Minibinder designs against a Phyllobacterium protein kinase II-like association domain

The target was a Phyllobacterium protein containing a protein kinase II-like association domain.

Target sequence: MTLESDLNFSIADIEQLEDALHRAMLSGDTDALQEYLDDSLISIDPFGRKLNKQENLDFHRACILKLDRFDLLERSVRIMENAAAVSWSGKLSGTYYGESFSEKLAYSRVWSLHDGRWTVILIHATRITM

Starting binder sequence: MSEEEYEELYESAVRLAKAFDLEILREFERNGLTDPEEILELFSELDEHAREFSAALAAFLDEIESGGDDPESLFDRVEEAFQELVEFLRS

All structures and effects on binding described here were computed predictions, not measurements.

1. Changing proline 36 to alanine, in the binder's second helix, gave a predicted gain in complex formation. Proline had rested against the target's Ser112 and Ile121, whereas alanine kept only Ile121. The contacts did not explain the gain, though a small residue without proline's rigid ring may have let the helix settle better. This mutant became the parent.

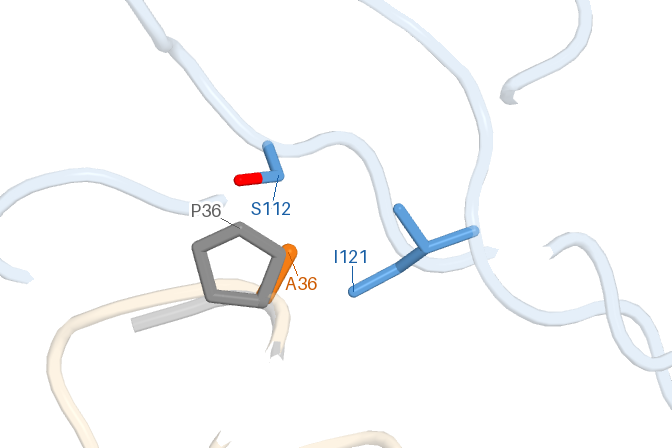
Proline 36 to alanine beside Ser112 and Ile121, with the old side chain gray, the new one orange and target residues blue. These views use one predicted model apiece and draw its polar contacts as dashes; some don't hold up in repeat predictions, and the text doesn't count them.

2. Following glutamate 29 to tyrosine in the first helix and isoleucine 39 to valine in the second, the binder was predicted to bind much more weakly. Tyr29 only grazed the target's Arg78, with which glutamate had formed a salt bridge, while Val39 still met the target's Ile121. The binder's Asp21 and Asp47 also lost packing contacts. Neither change could be blamed alone, and both were dropped.

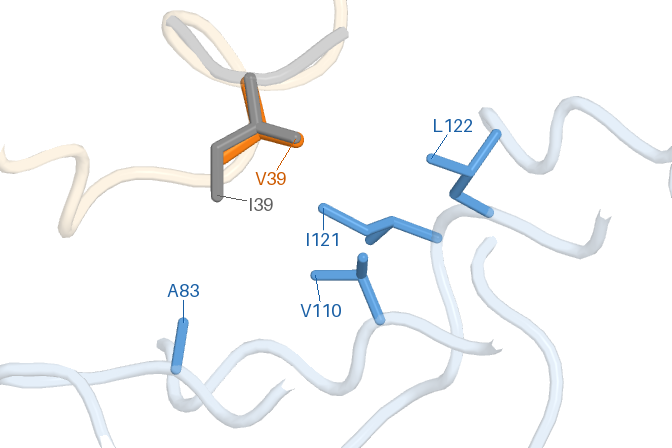
Isoleucine 39 to valine, with the target's Ala83, Val110, Ile121 and Leu122.

3. For the binder carrying leucine 40 to asparagine, predicted association was strongly disfavored relative to the parent. This second-helix leucine had lain against the target's Ser40, Ile42 and Ile121. Asparagine hydrogen-bonded to Ser40 and stayed near Ile42 but lost Ile121. The new bonds probably could not repay the cost of putting an amide on a hydrophobic patch, and leucine stayed.

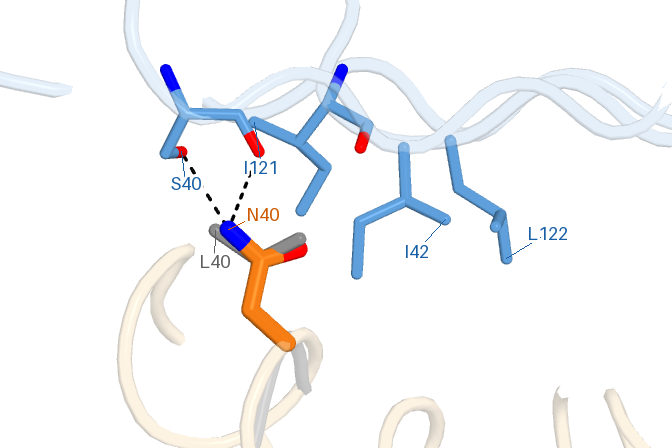
Leucine 40 to asparagine, with the target's Ser40, Ile42, Ile121 and Leu122.

4. Changing glutamate 7 to histidine, early in the first helix, made no appreciable difference to predicted complex formation. Glutamate had only brushed the target's Met130, and histidine found no lasting partner, suggesting a peripheral position. The parent was kept.

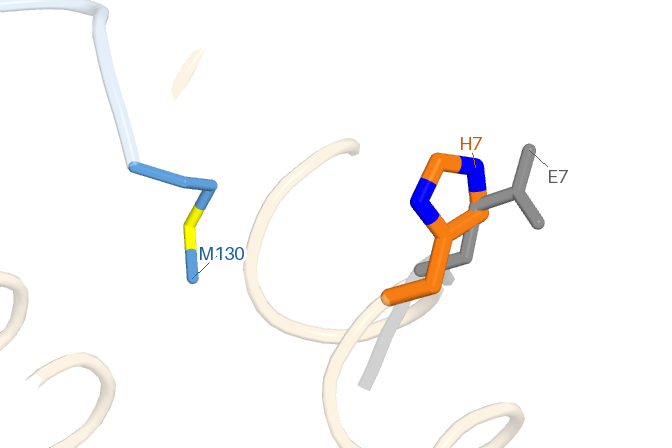
Glutamate 7 to histidine near the target's Met130.

5. After aspartate 21 was changed to histidine, the modelled binder bound more strongly. From the first helix, aspartate had contacted and hydrogen-bonded to the target's Ser108 and His124. Histidine spread across Ala106, Tyr107, Ser108, His124 and Ala125, bonding to the backbone of Ala106 and Ser108 and to the side chains of Ser108 and Thr126. Nearby, the binder's Leu25 and Phe28 gained contacts. A flat, polar ring apparently suited these strands by both covering them and bonding to them. This mutant became the parent.

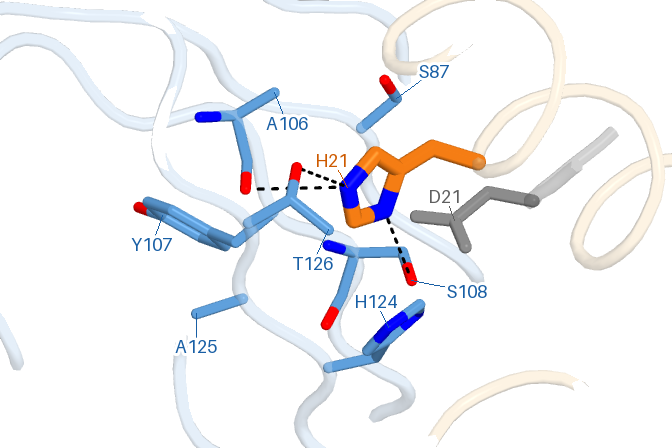
Aspartate 21 to histidine, with target residues including Ala106, Ser108, His124 and Thr126.

6. With histidine 21 changed to alanine, computed association was heavily disfavored against the parent. The methyl group scarcely reached the target's Ser108, and the ring's packing and hydrogen bonds disappeared. A new backbone bond from the binder's Ala36 to the target's Ser112 evidently did not compensate. Histidine was retained.

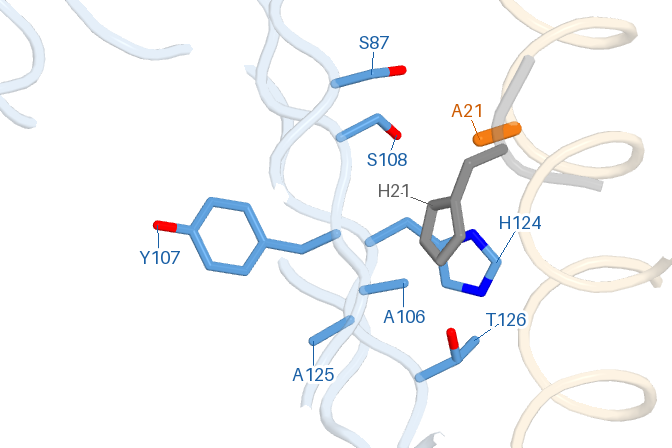
Histidine 21 to alanine, with target residues including Ala106, Ser108, His124 and Thr126.

7. Changing arginine 51 to methionine, in the second helix, brought a predicted gain in complex formation. Arginine had lain against the target's Ile44 and Gly48 and bonded to the Gly48 backbone. Methionine gave up that bond, kept both packing partners and added the target's Lys50, against which the binder's Asp47 also settled again. An uncharged, flexible chain plausibly covered Ile44 without bringing positive charge near the lysine. This mutant became the parent.

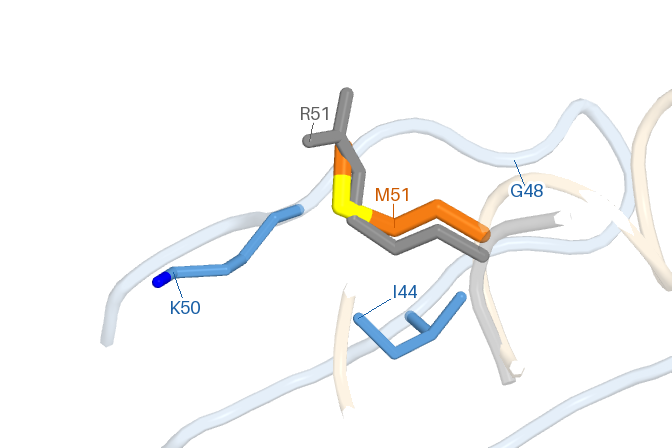
Arginine 51 to methionine, with the target's Ile44, Gly48 and Lys50.

8. Following leucine 33 to isoleucine in the loop between the helices and alanine 58 to serine in the second helix, the binder was expected to bind about as strongly as before. Either residue at 33 only skimmed the target's Met80. Ala58 had been marginally near the target's Pro46 and Arg127, whereas serine met Phe47 and hydrogen-bonded to Arg127. These additions brought no net benefit, and neither change was kept.

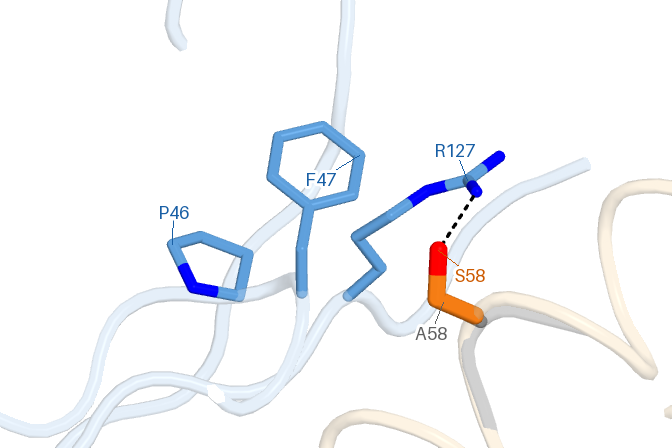
Alanine 58 to serine, with the target's Pro46, Phe47 and Arg127.

9. For the mutant combining phenylalanine 20 to tyrosine with alanine 58 to serine, predicted association was on par with the parent. Tyr20, in the first helix, leaned on the target's His124 as phenylalanine had, and its hydroxyl found no target partner. Ser58 again bonded to the target's Arg127 without an overall advantage. The parent stood.

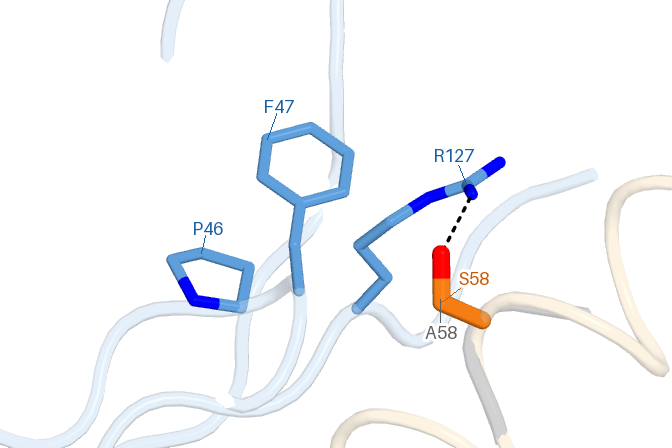
Alanine 58 to serine in the Tyr20 mutant, with the target's Pro46, Phe47 and Arg127.

10. Changing alanine 36 to leucine caused a predicted loss in complex formation. Leucine met the target's Ile121, as alanine had. Although the binder's Leu25 and Ile39 gained contacts, its Leu40 lost the target's Ser40 and Ile121. The extra bulk may have shifted the helix, consistent with alanine also outperforming proline here. Alanine stayed.

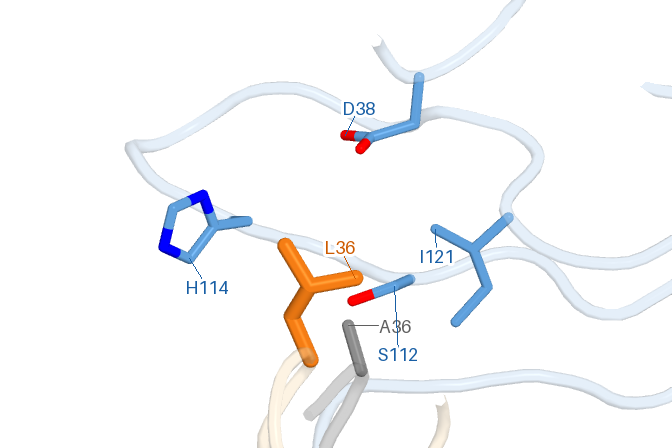
Alanine 36 to leucine, with the target's Asp38, Ser112, His114 and Ile121.

11. Following glutamate 7 to glutamine, modelled binding was about as strong as before. Glutamate had no persistent target contact in this parent, and glutamine only brushed the target's Met130, while the binder's Tyr10 lost contact with the target's Thr129. As with histidine, the position seemed to matter little, and the change was not kept.

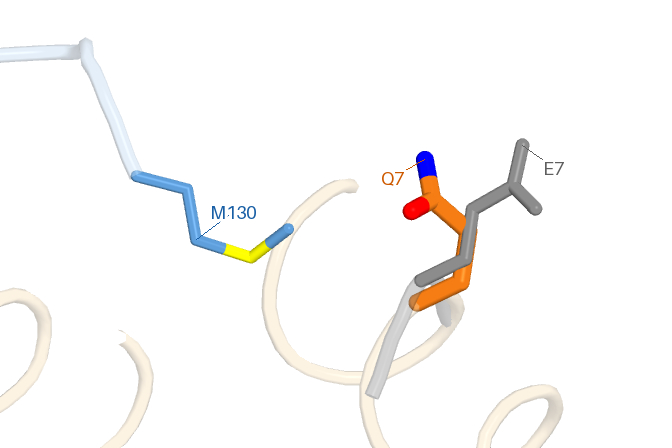
Glutamate 7 to glutamine near the target's Met130.

12. For the binder carrying aspartate 47 to tyrosine and leucine 57 to arginine, both in the second helix, predicted association fell far below the parent's. Tyr47 stayed against the target's Lys50 but could not form aspartate's salt bridge. Arg57 exchanged leucine's contact with the target's Thr126 for bonds to the backbone of Arg127 and Ile128. The binder's Lys18 also lost its salt bridge to the target's Glu74. Lost charge pairing or added positive charge near Arg127 could have contributed, but the changes were not separated. Both were dropped.

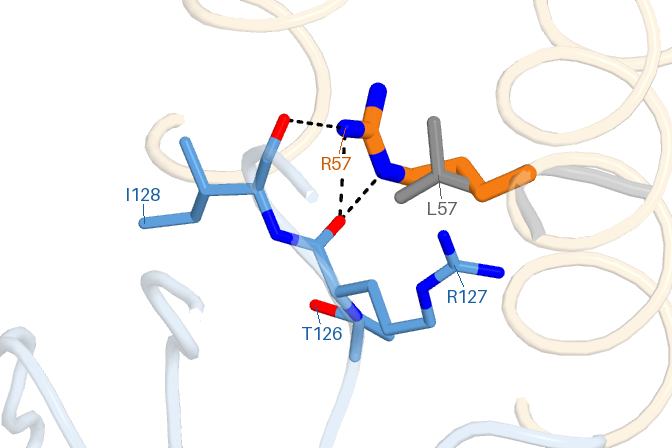
Leucine 57 to arginine, with the target's Thr126, Arg127 and Ile128.

13. Changing leucine 22 to glutamine, in the first helix, left predicted complex formation essentially unchanged. Leucine had hardly reached the target's Arg78, whereas glutamine hydrogen-bonded to Arg78 and Ser87. Such bonds may merely have replaced bonds to water. The parent was retained.

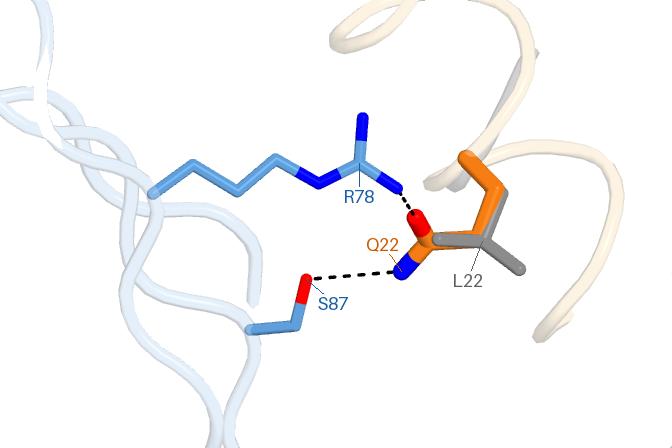
Leucine 22 to glutamine, with the target's Arg78 and Ser87.

14. After glutamate 29 was changed to glutamine, the binder was predicted to hold the target about as firmly as before. The salt bridge to the target's Arg78 gave way to simple packing. That charge pair therefore seemed dispensable, and its loss alone was unlikely to explain the second mutant's result. Glutamate stayed.

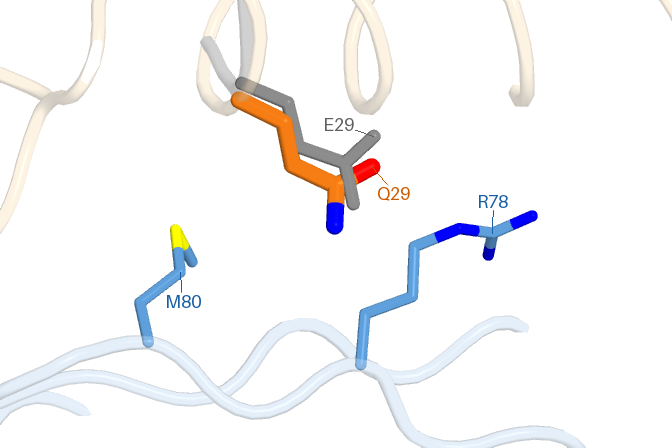
Glutamate 29 to glutamine, with the target's Arg78 and Met80.

15. For the binder carrying histidine 21 to glutamine, computed association was disfavored relative to the parent. Glutamine bonded to the target's backbone at Ala106, Tyr107, Ser108 and His124, and to Thr126. However, it lost the ring's packing against Ala106 and Ser108 and the bond to the Ser108 side chain. Together with the aspartate and alanine results, this suggested that the site rewarded the ring's shape as well as polarity. Histidine was kept.

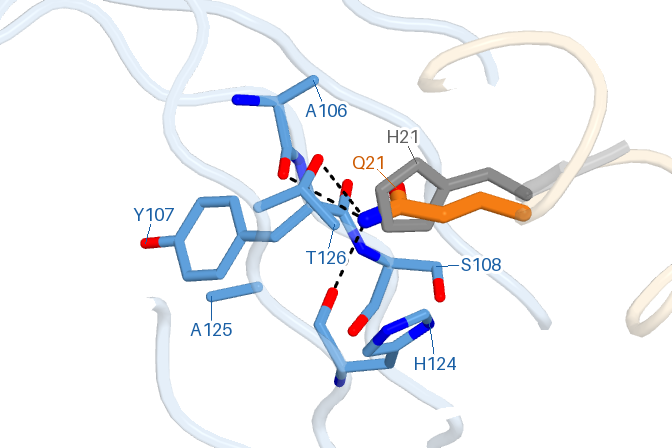
Histidine 21 to glutamine, with target residues including Ala106, Tyr107, Ser108 and His124.

16. Changing phenylalanine 20 to isoleucine together with phenylalanine 43 to leucine produced a predicted loss in complex formation. Ile20 kept only a glancing contact with the target's His124. In the second helix, Leu43 held the target's Leu122 and reached Ile121 but left Ile42 and Ile44. Contacts along the first helix also rearranged. The smaller side chains probably covered the strands less well, though their separate effects were unknown. Both were dropped.

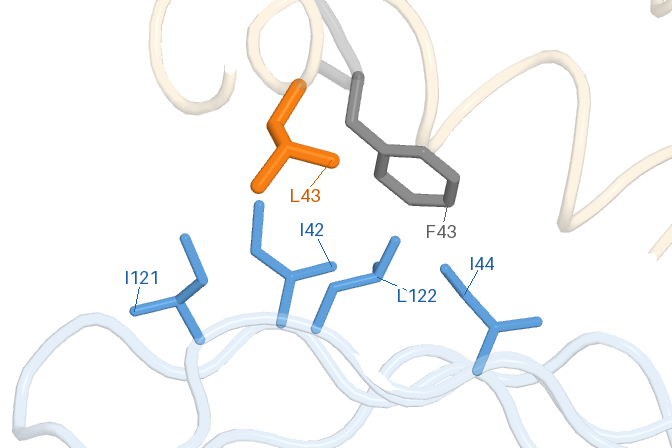
Phenylalanine 43 to leucine, with the target's Ile42, Ile44, Ile121 and Leu122.

17. Following aspartate 62 to proline, late in the second helix, the binder was expected to bind much as before. The salt bridge to the target's Arg127 dwindled to a faint contact, while the binder's Ala58 gained contact with the target's Phe47. Proline usually disturbs helices, so its position near the helix end may have limited the cost. The parent stood.

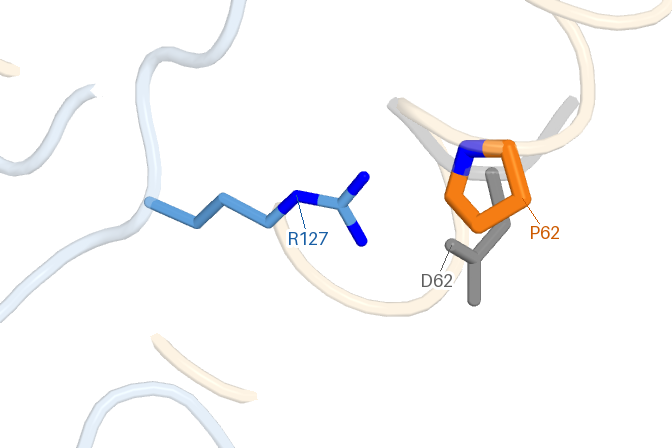
Aspartate 62 to proline beside the target's Arg127.

18. With leucine 40 changed to isoleucine and leucine 42 to tyrosine, predicted association was level with the parent's. Ile40 preserved leucine's contacts with the target's Ser40, Ile42 and Ile121, and neither residue at binder position 42 engaged the target consistently. Set against the asparagine result, this suggested that position 40 needed hydrophobic bulk more than an exact shape. Neither change was carried forward.

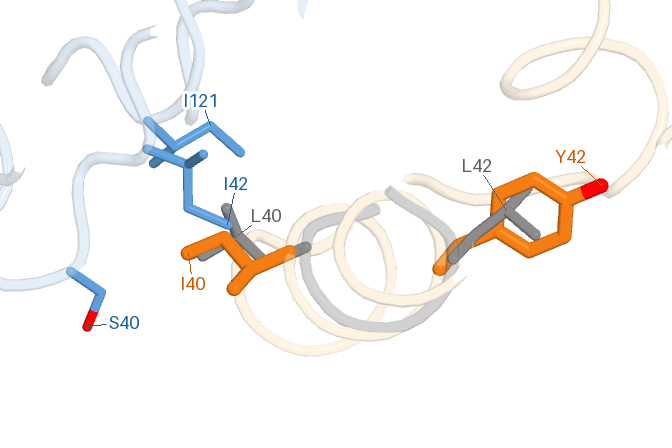
Leucine 40 to isoleucine and leucine 42 to tyrosine, with the target's Ser40, Ile42 and Ile121.

19. Changing leucine 57 to glutamine along with alanine 58 to serine yielded a predicted gain in complex formation. Gln57 traded leucine's contact with the target's Thr126 for a bond to the Arg127 backbone, and Ser58 bonded to Arg127 through both its backbone and side chain. The binder's His21 also regained contact with the target's Ala125. Neutral polar groups may have suited this end of the target strand. Ser58 had brought no net gain in earlier pairings, but Gln57 was never tested alone, so the credit went to the pair. Both were kept.

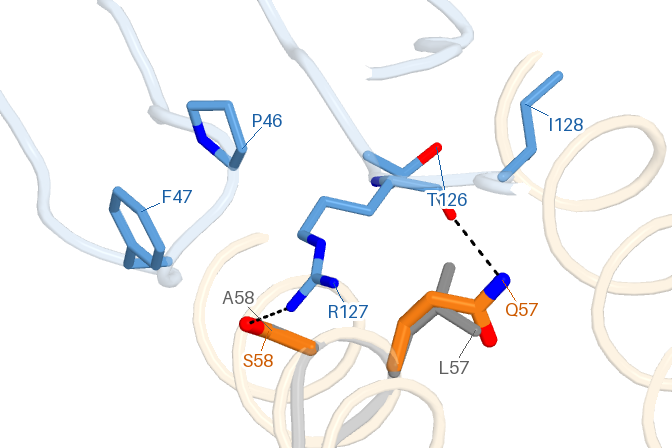
Leucine 57 to glutamine and alanine 58 to serine, with target residues including Thr126, Arg127 and Ile128.

This last mutant was the best design, with a confidently modelled interface and much stronger predicted binding than the starting binder. It carried His21, Ala36, Met51, Gln57 and Ser58.

Final binder sequence: MSEEEYEELYESAVRLAKAFHLEILREFERNGLTDAEEILELFSELDEHAMEFSAAQSAFLDEIESGGDDPESLFDRVEEAFQELVEFLRS

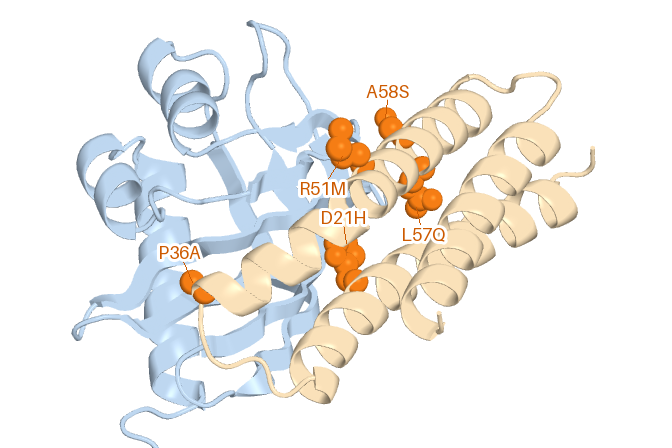
The final complex, with the target pale blue, the binder pale orange and side chains that differ from the start as orange spheres.

The predictions favored a binder that covered the target's strands with well-fitted side chains. Histidine at binder position 21, lying across the target's Ala106 to Ser108 and His124 to Thr126, outperformed aspartate, glutamine and alanine. The hydrophobic patch formed by the target's Ile42, Ile44, Ile121 and Leu122 was best served by a small residue at binder position 36, leucine or isoleucine at 40 and methionine at 51. Aromatic rings at 20 and 43, and neutral hydrogen-bonding residues at 57 and 58 facing the target's Arg127, were also favored, although only paired changes supported these preferences.

Binder positions 7 and 22 tolerated the changes tried, and the salt bridges from 29 and 62 could each be lost with little predicted effect. The predictions argued against a polar residue at 40, bulk at 36, arginine at 51 and removal of the ring at 21, as well as the pairings of Tyr29 with Val39 and Tyr47 with Arg57. Added hydrogen bonds were not enough to raise predicted binding reliably, especially when they came at the expense of close packing.